# Editing a nanobody against an archaeal RNA-binding protein

The target is an RNA-binding protein from a Thermoprotei archaeon, or possibly one domain of it.

Target sequence: MRGIRNRNTSREDKYGSNTLIILIKRTWHEPAQVHIGKKGITEELIAEIKRQLKKRRVIKVRILPSCIKVLNMDRREIAKRVAEKCNARLAGVRGYTFVIYKV

Starting nanobody, numbered sequentially along the chain: QVQLVESGGGLVQPGGSLRLSCAASRSILIAYYVGWYRQAPGKERESVASHRWGRPPEYADSVKGRFTISRDNAKNTVYLQMNSLKPEDTAVYYCTTQYGSRSPPSWGQGTQVTVSS

Structure prediction before any mutation:
């Protein structure tokens, strides 16, 4: 029976998925590692986010009120484009924070 | 909103070249759209070159192979390289950006390009 013998494959999938899920849940409850202020989304900001992703795999980013006033842009669009520029995936958006992770 | 200032226009003979610059007051790194339009006297403003997020640059048929849009994100500047200029390229050239896909576009005040012998 092939299904019985795939225990190892299921364990590997579980461990990998479970680890990322745990990291994302934990990251949501931590202070944001990066803040986006009135300078907006600069190359310097993207470089800092990439450095943090190398260290942490999963980070939380906060969009400050001063940035929101300046950009006149939907926060979900900001999150998606920041993730794309960082070669990262978007885990979600909660208020004016978002979580991104390295695949 | 972002302020856009065009420069590099002027008087040039047919066959000549010009490079237009558009300096933005804020980062354009994640802008949905950057582009160049032009308007000749008595005519409607028309798209010349555009660059949308995640897509290759697009050009009006009348300028393909002669004009190139580019950018320097570190300088927050968009360029239009215009080669093999023709009298029909004479117009005021405007830079535009749109940050969000549903945000209103921002426009510069324009720079005059005149192609004449």
């Amino acid at each position: 029976m092939r299904g019985i013998r795939n225990r190892n494959t299921s364990r590997e999938d579980k461990y990998g998925s479970n680890t990322l899920i745990i990291l994302i849940k934990r990251t949501w409850h931590e202070p944001a590692q990066v803040h986006i202020g009135k300078k907006g989304i600069t190359e310097e900001l993207i470089a800092e986010i990439k450095r943090q992703l190398k260290k942490r795999r999963v980070i939380k980013v906060r969009i400050l009120p001063s940035c929101i006033k300046v950009l006149n842009m939907d926060r979900r669009e900001i999150a998606k484009r920041v993730a794309e520029k960082c070669n990262a995936r978007l885990a979600g958006v909660r208020g004016y924070t978002f979580v991104i992770y390295k695949v | 909103q972002v302020q856009l200032v065009e420069s590099g226009g002027g008087l040039v003979q047919p066959g000549g070249s010009l490079r237009l610059s558009c300096a933005a007051s804020r980062s354009i790194l994640i802008a949905y759209y950057v582009g160049w339009y032009r308007q000749a006297p008595g005519k409607e403003r028309e798209s010349v070159a555009s660059h949308r997020w995640g897509r290759p640059p697009e050009y009006a048929d009348s300028v393909k192979g002669r004009f190139t849009i580019s950018r320097d994100n570190a300088k927050n500047t968009v360029y239009l390289q215009m080669n093999s200029l023709k009298p029909e390229d004479t117009a005021v050239y405007y830079c535009t950006t749109q940050y969000g896909s549903r945000s209103p576009p921002s426009w510069g005040q324009g720079t005059q390009v005149t192609v004449s012998s």

All structures and binding effects here come from computed models of the complex, and none is measured.

## CDR1 and CDR3 at target V70, N72 and R81

True or false: changing R to M at position 26 of the binder would boost its affinity for the target.

Prediction: True, affinity goes up. In CDR1, R26 rests against target V70 alone, whereas M26 also reaches K39 and L71. Methionine is flexible and nonpolar, which probably suits a patch formed by valine, leucine and the hydrocarbon stem of a lysine. The edit also removes a positive charge near K39. This candidate becomes the baseline, the best design so far, on which the next edit is made.

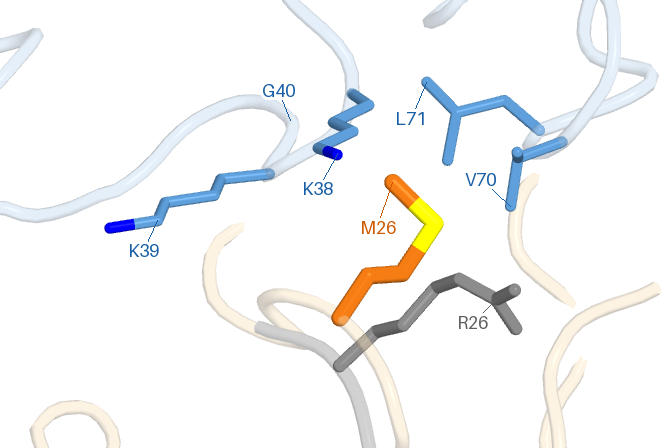
R to M at position 26 beside target K39, V70 and L71, with the old side chain in gray, the new one in orange and target residues in blue. Each close-up shows one of several predicted models, with close polar atoms joined by dashes; some don't hold up in repeat predictions, and the text doesn't count them.

Rate S to V at position 103, in CDR3: does it help, hurt or make no difference?

Prediction: It hurts binding. S103 forms a hydrogen bond to the backbone of target N72, in a loop. Valine lies against N72 but has no polar side-chain group, so the likely cost is a hydrogen bond lost without an adequate replacement. The baseline keeps S103.

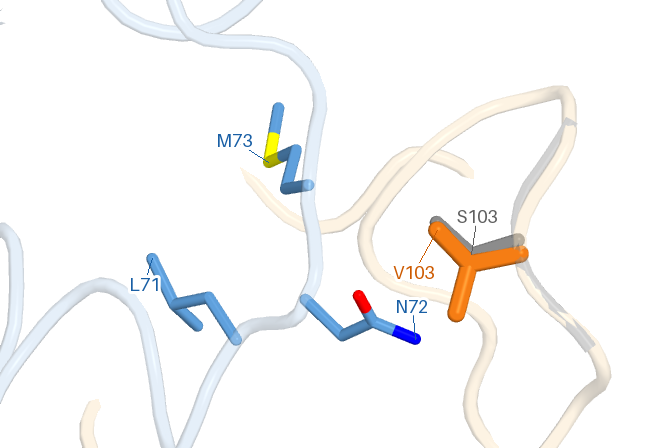
S to V at position 103, with target L71, N72 and M73.

Is the candidate with Y to W at position 32 a poorer binder than the baseline?

Prediction: No, it is about equivalent. Y32, in CDR1, leans on target R81, and W32 does the same. Aromatic rings can sit favorably against arginine, but the larger ring finds no new partner, which may explain why it adds nothing. Y32 stays.

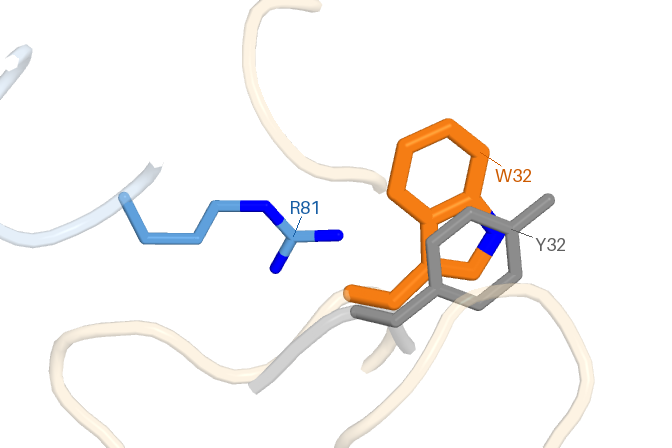
Y to W at position 32, with target R81.

## CDR3 along target L71 to R81

True or false: Y to F at position 99 would strengthen binding.

Prediction: True, binding strengthens. Binder Y99 contacts target L71 and makes a backbone hydrogen bond to R81. F99 keeps both interactions and adds contact with M73. The two side chains differ only by a hydroxyl, and a wholly nonpolar ring plausibly settles better against leucine and methionine. F99 joins M26 in the baseline.

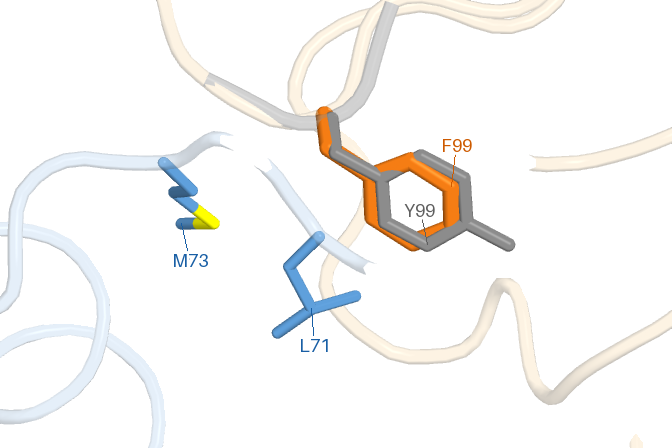
Y to F at position 99, with target L71 and M73.

How would you rate S to H at position 103: helpful, harmful or neutral?

Prediction: Neutral for binding. Histidine gives up the serine's hydrogen bond to the target N72 backbone and lies against N72 and M73 instead. Nearby, binder G100 gains a backbone-to-backbone hydrogen bond with N72. The contact between binder M26 and target K39, which seems to vary between models, also shows up here. These gains may offset the lost bond, but the edit is not carried forward.

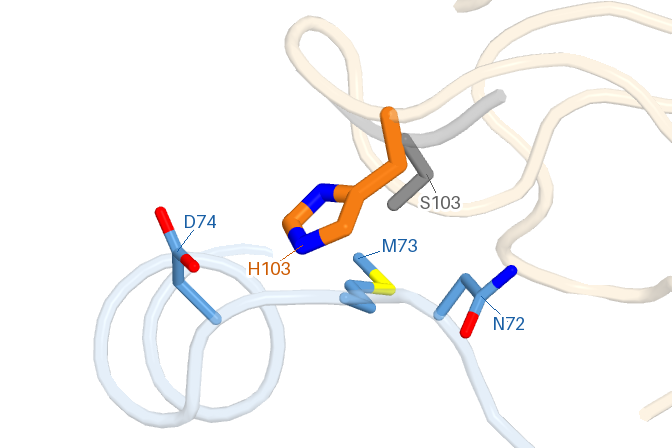
S to H at position 103, with target N72, M73 and D74.

Does S to L at position 103 give a poorer binder than the baseline?

Prediction: Yes, a far poorer one. Like valine, leucine touches target N72 and loses the hydrogen bond to its backbone, without the compensating bond seen with histidine. Purely nonpolar side chains appear ill suited to this polar spot. The contacts do not explain why leucine fares so much worse than valine. S103 remains.

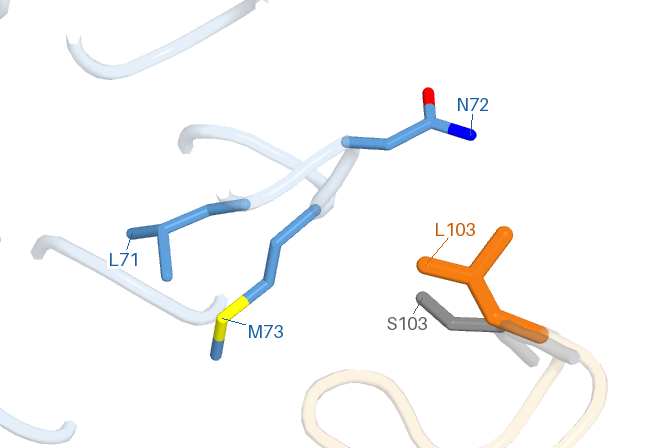
S to L at position 103, with target L71, N72 and M73.

True or false: S to R at position 101 would raise affinity.

Prediction: False; affinity stays about level. Binder S101 forms hydrogen bonds to target E77 through both its backbone and its side chain. R101 keeps only the backbone bond and puts a positive charge close to target R81. An arginine might seem a natural partner for E77, yet no salt bridge appears. The contacts alone would suggest a loss, so they do not fully account for the even result. The baseline is unchanged.

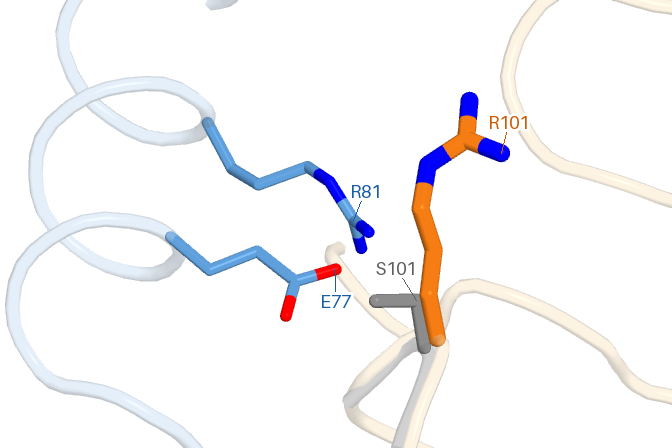
S to R at position 101, with target E77 and R81.

Is G to N at position 100 helpful, harmful or neutral?

Prediction: Very harmful to binding. Binder G100 only grazes target M73, E77 and R81. With N100, the model cannot place the binder reliably, so there are no new contacts to interpret. Glycine may be needed because space is tight or because CDR3 takes a backbone shape that other residues adopt poorly. A residue with little contact can still matter, and G100 is retained.

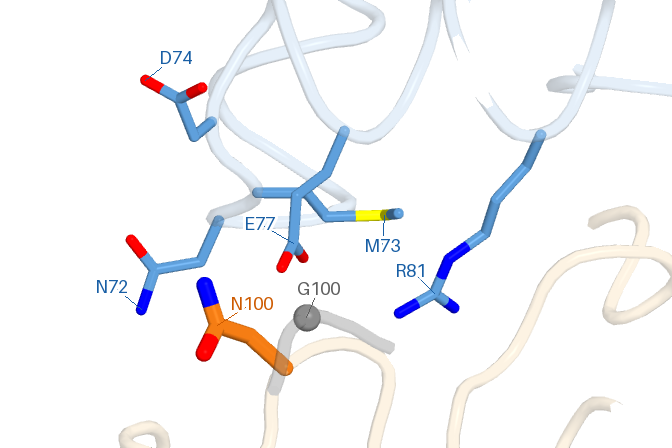
G to N at position 100, with target N72, M73, D74, E77 and R81.

## CDR1 at target I41, M73 and R81

Is the candidate with I to F at position 30 a weaker binder than the baseline?

Prediction: Yes, much weaker. Binder I30 nestles against target I41, M73 and R81, and its backbone forms a hydrogen bond to R81. The F30 candidate yields no trustworthy arrangement of the complex. Phenylalanine is also hydrophobic, so the likely problem is shape, with a broad, rigid ring failing to fit where a compact, branched chain does. I30 stays.

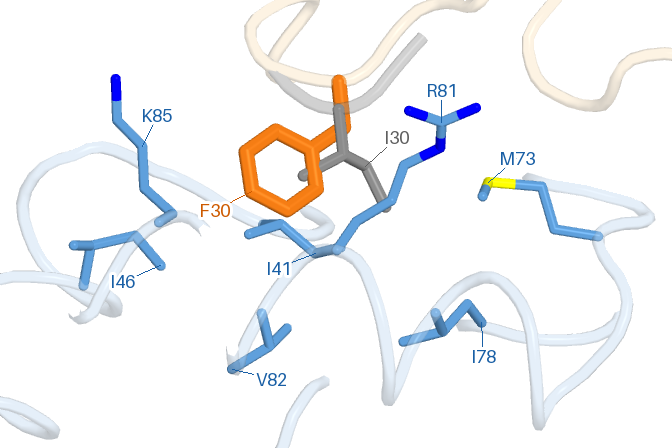
I to F at position 30, with target I41, I46, M73, I78, R81, V82 and K85.

True or false: I to K at position 30 would tighten binding.

Prediction: False; affinity drops sharply. Again the binder's placement is too uncertain to read contacts from. Lysine would bring a positive charge into the largely nonpolar site that isoleucine fills, next to the positive target R81. Together, the two replacements suggest that this position needs both the right shape and a hydrophobic side chain. The baseline keeps I30.

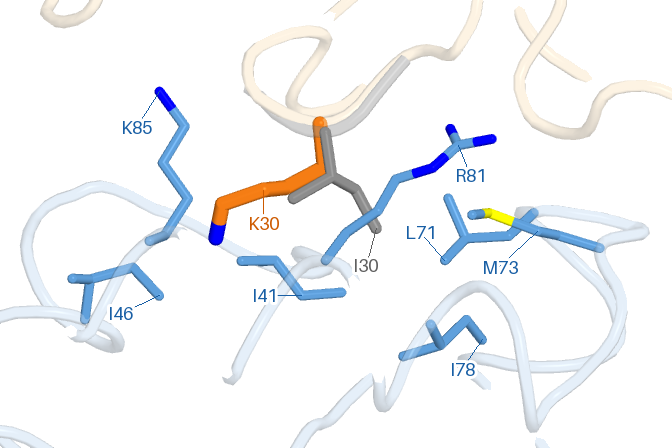
I to K at position 30, with the candidate laid onto the earlier design's pose and target I41, I46, L71, M73, I78, R81 and K85 shown.

## CDR3 and CDR1 along target V70 to E77

Rate S to T at position 101: does it help, hurt or make no difference?

Prediction: It helps binding. Threonine preserves the serine's backbone and side-chain hydrogen bonds to target E77 and also presses against that residue. Its extra methyl group probably adds close contact while the hydroxyl goes on doing its job, a combination arginine does not offer. The gain comes even though binder Y32 loses its packing against target R81. T101 enters the baseline.

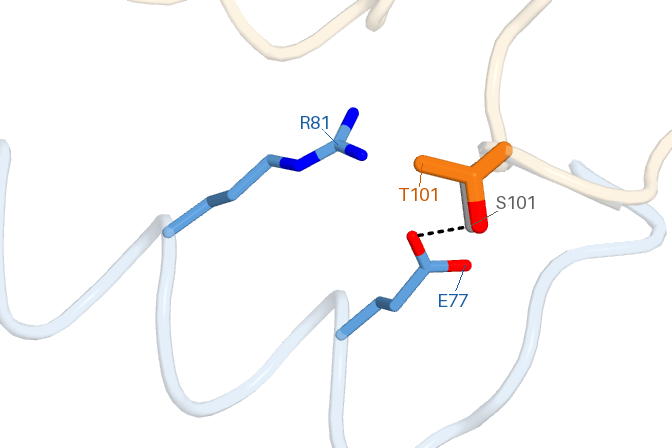
S to T at position 101, with target E77 and R81.

With T101 in place, does S to H at position 103 make a poorer binder?

Prediction: No, an equivalent one. H103 again trades the hydrogen bond to the target N72 backbone for contact with N72 and M73, while binder G100 bonds to the N72 backbone. The edit two residues away does not seem to alter this exchange, and S103 is kept.

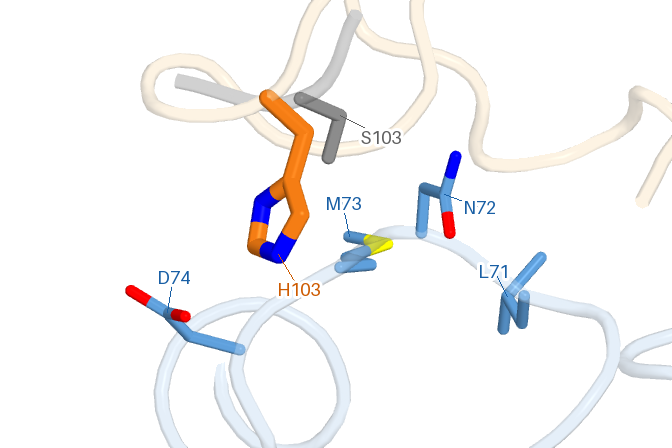
S to H at position 103 in the T101 background, with target L71, N72, M73 and D74.

True or false: M back to R at position 26 would now boost affinity.

Prediction: False; affinity goes down. Arginine touches only target V70, giving up methionine's contacts with K39 and L71. The neighboring binder residue S27 also loses a backbone-to-backbone hydrogen bond with K39. Methionine's advantage thus persists after the CDR3 edits, perhaps partly because it lets CDR1 lie close to this target loop. M26 stays.

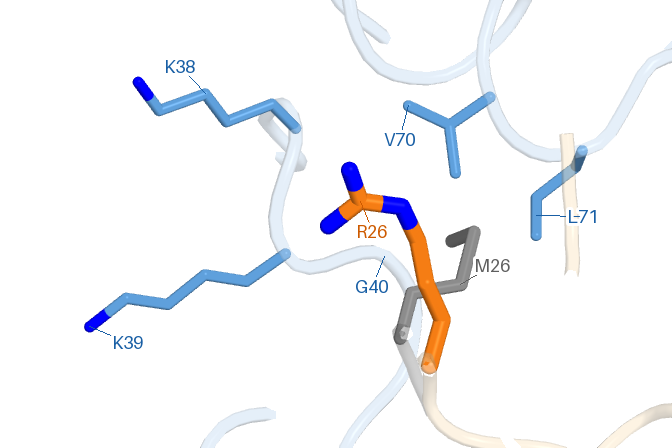
M to R at position 26, with target K38, K39, G40, V70 and L71.

## Around target R81, K85 and N72

How would you rate Y to E at position 32: helpful, harmful or neutral?

Prediction: Helpful to binding. In the current baseline, binder Y32 makes only faint contact with target R81. E32 forms a salt bridge with it, and binder I30 gains contact with target I78. A larger ring brought no benefit here earlier, so the gain likely comes from pairing opposite charges, possibly aided by the closer fit of I30. E32 is carried forward.

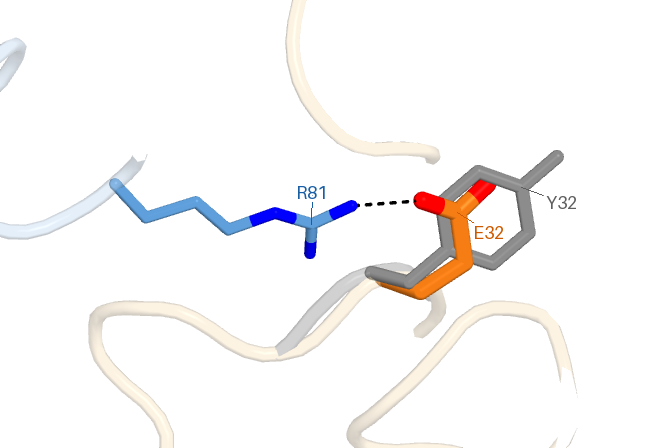
Y to E at position 32, with target R81.

Is the candidate with W to E at position 53 a poorer binder than the baseline?

Prediction: Yes, far poorer. W53, in CDR2, spreads across R81, E84 and K85 on a target helix. Glutamate makes a salt bridge with K85 but gives up that broad packing. Elsewhere, binder I30 loses contact with target I78, F99 with M73, and T101 its packing on E77, which suggests that the tryptophan steadies the whole interface. Charged residues also have hydrocarbon stems, and covering them seems to be worth more here than an ion pair. W53 remains.

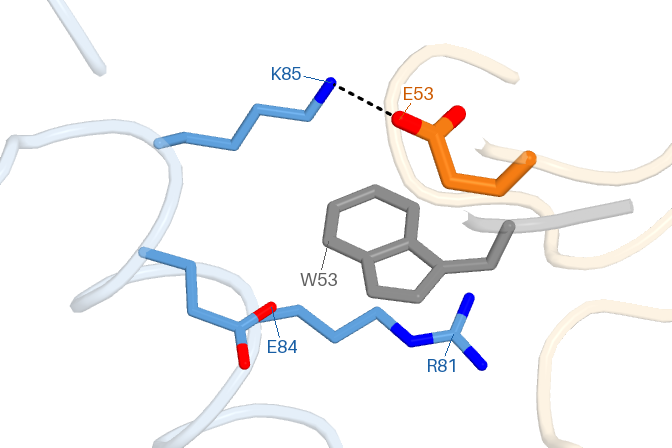
W to E at position 53, with target R81, E84 and K85.

True or false: with E32 in place, S to H at position 103 would increase affinity.

Prediction: False; affinity stays about level. As before, histidine rests on target N72 and M73, and the serine's hydrogen bond gives way to one between the backbones of binder G100 and target N72. The trade comes out even in each background tested, so the baseline keeps S103.

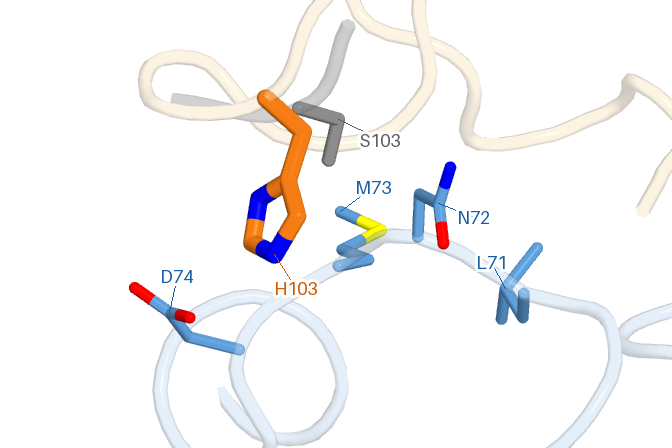
S to H at position 103 in the E32 background, with target L71, N72, M73 and D74.

## What this target wants from a binder

The best design carries four edits: R to M at position 26, Y to E at 32, Y to F at 99 and S to T at 101. It is predicted to bind far better than the starting nanobody, with a confidently modelled interface.

Final sequence: QVQLVESGGGLVQPGGSLRLSCAASMSILIAEYVGWYRQAPGKERESVASHRWGRPPEYADSVKGRFTISRDNAKNTVYLQMNSLKPEDTAVYYCTTQFGTRSPPSWGQGTQVTVSS

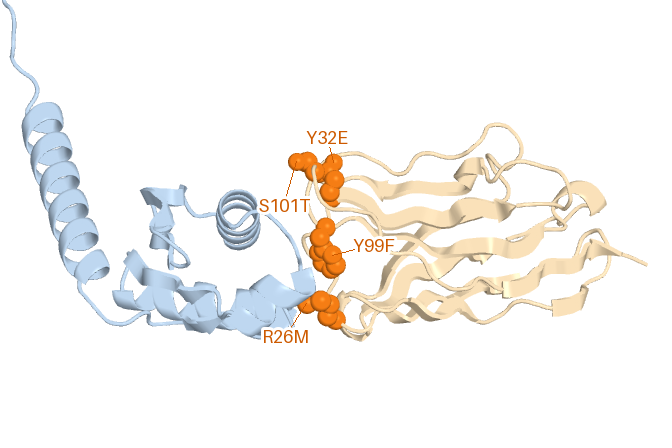
The whole final complex, with the target in pale blue, the binder in pale orange and the side chains that differ from the start as orange spheres.

The predictions favor well-fitted hydrophobic side chains at the main packing sites. Binder M26 covers target K39, V70 and L71, while F99 lies on L71 and M73. I30 sits among target I41, M73, I78 and R81, and W53 spans R81, E84 and K85. Binder S27, L29 and framework N73 also touch the target around I41 to E43, but no edit tests them.

At the polar sites, the predictions favor a negative charge at binder position 32 to pair with target R81, and threonine at 101 to bond with and pack against E77. At 103, serine bonds to the target N72 backbone, and histidine does about as well.

They argue against arginine at binder position 26, a ring or positive charge at 30, and valine or leucine at 103. They also favor keeping glycine at 100 and not trading the broad surface of W53 for a salt bridge.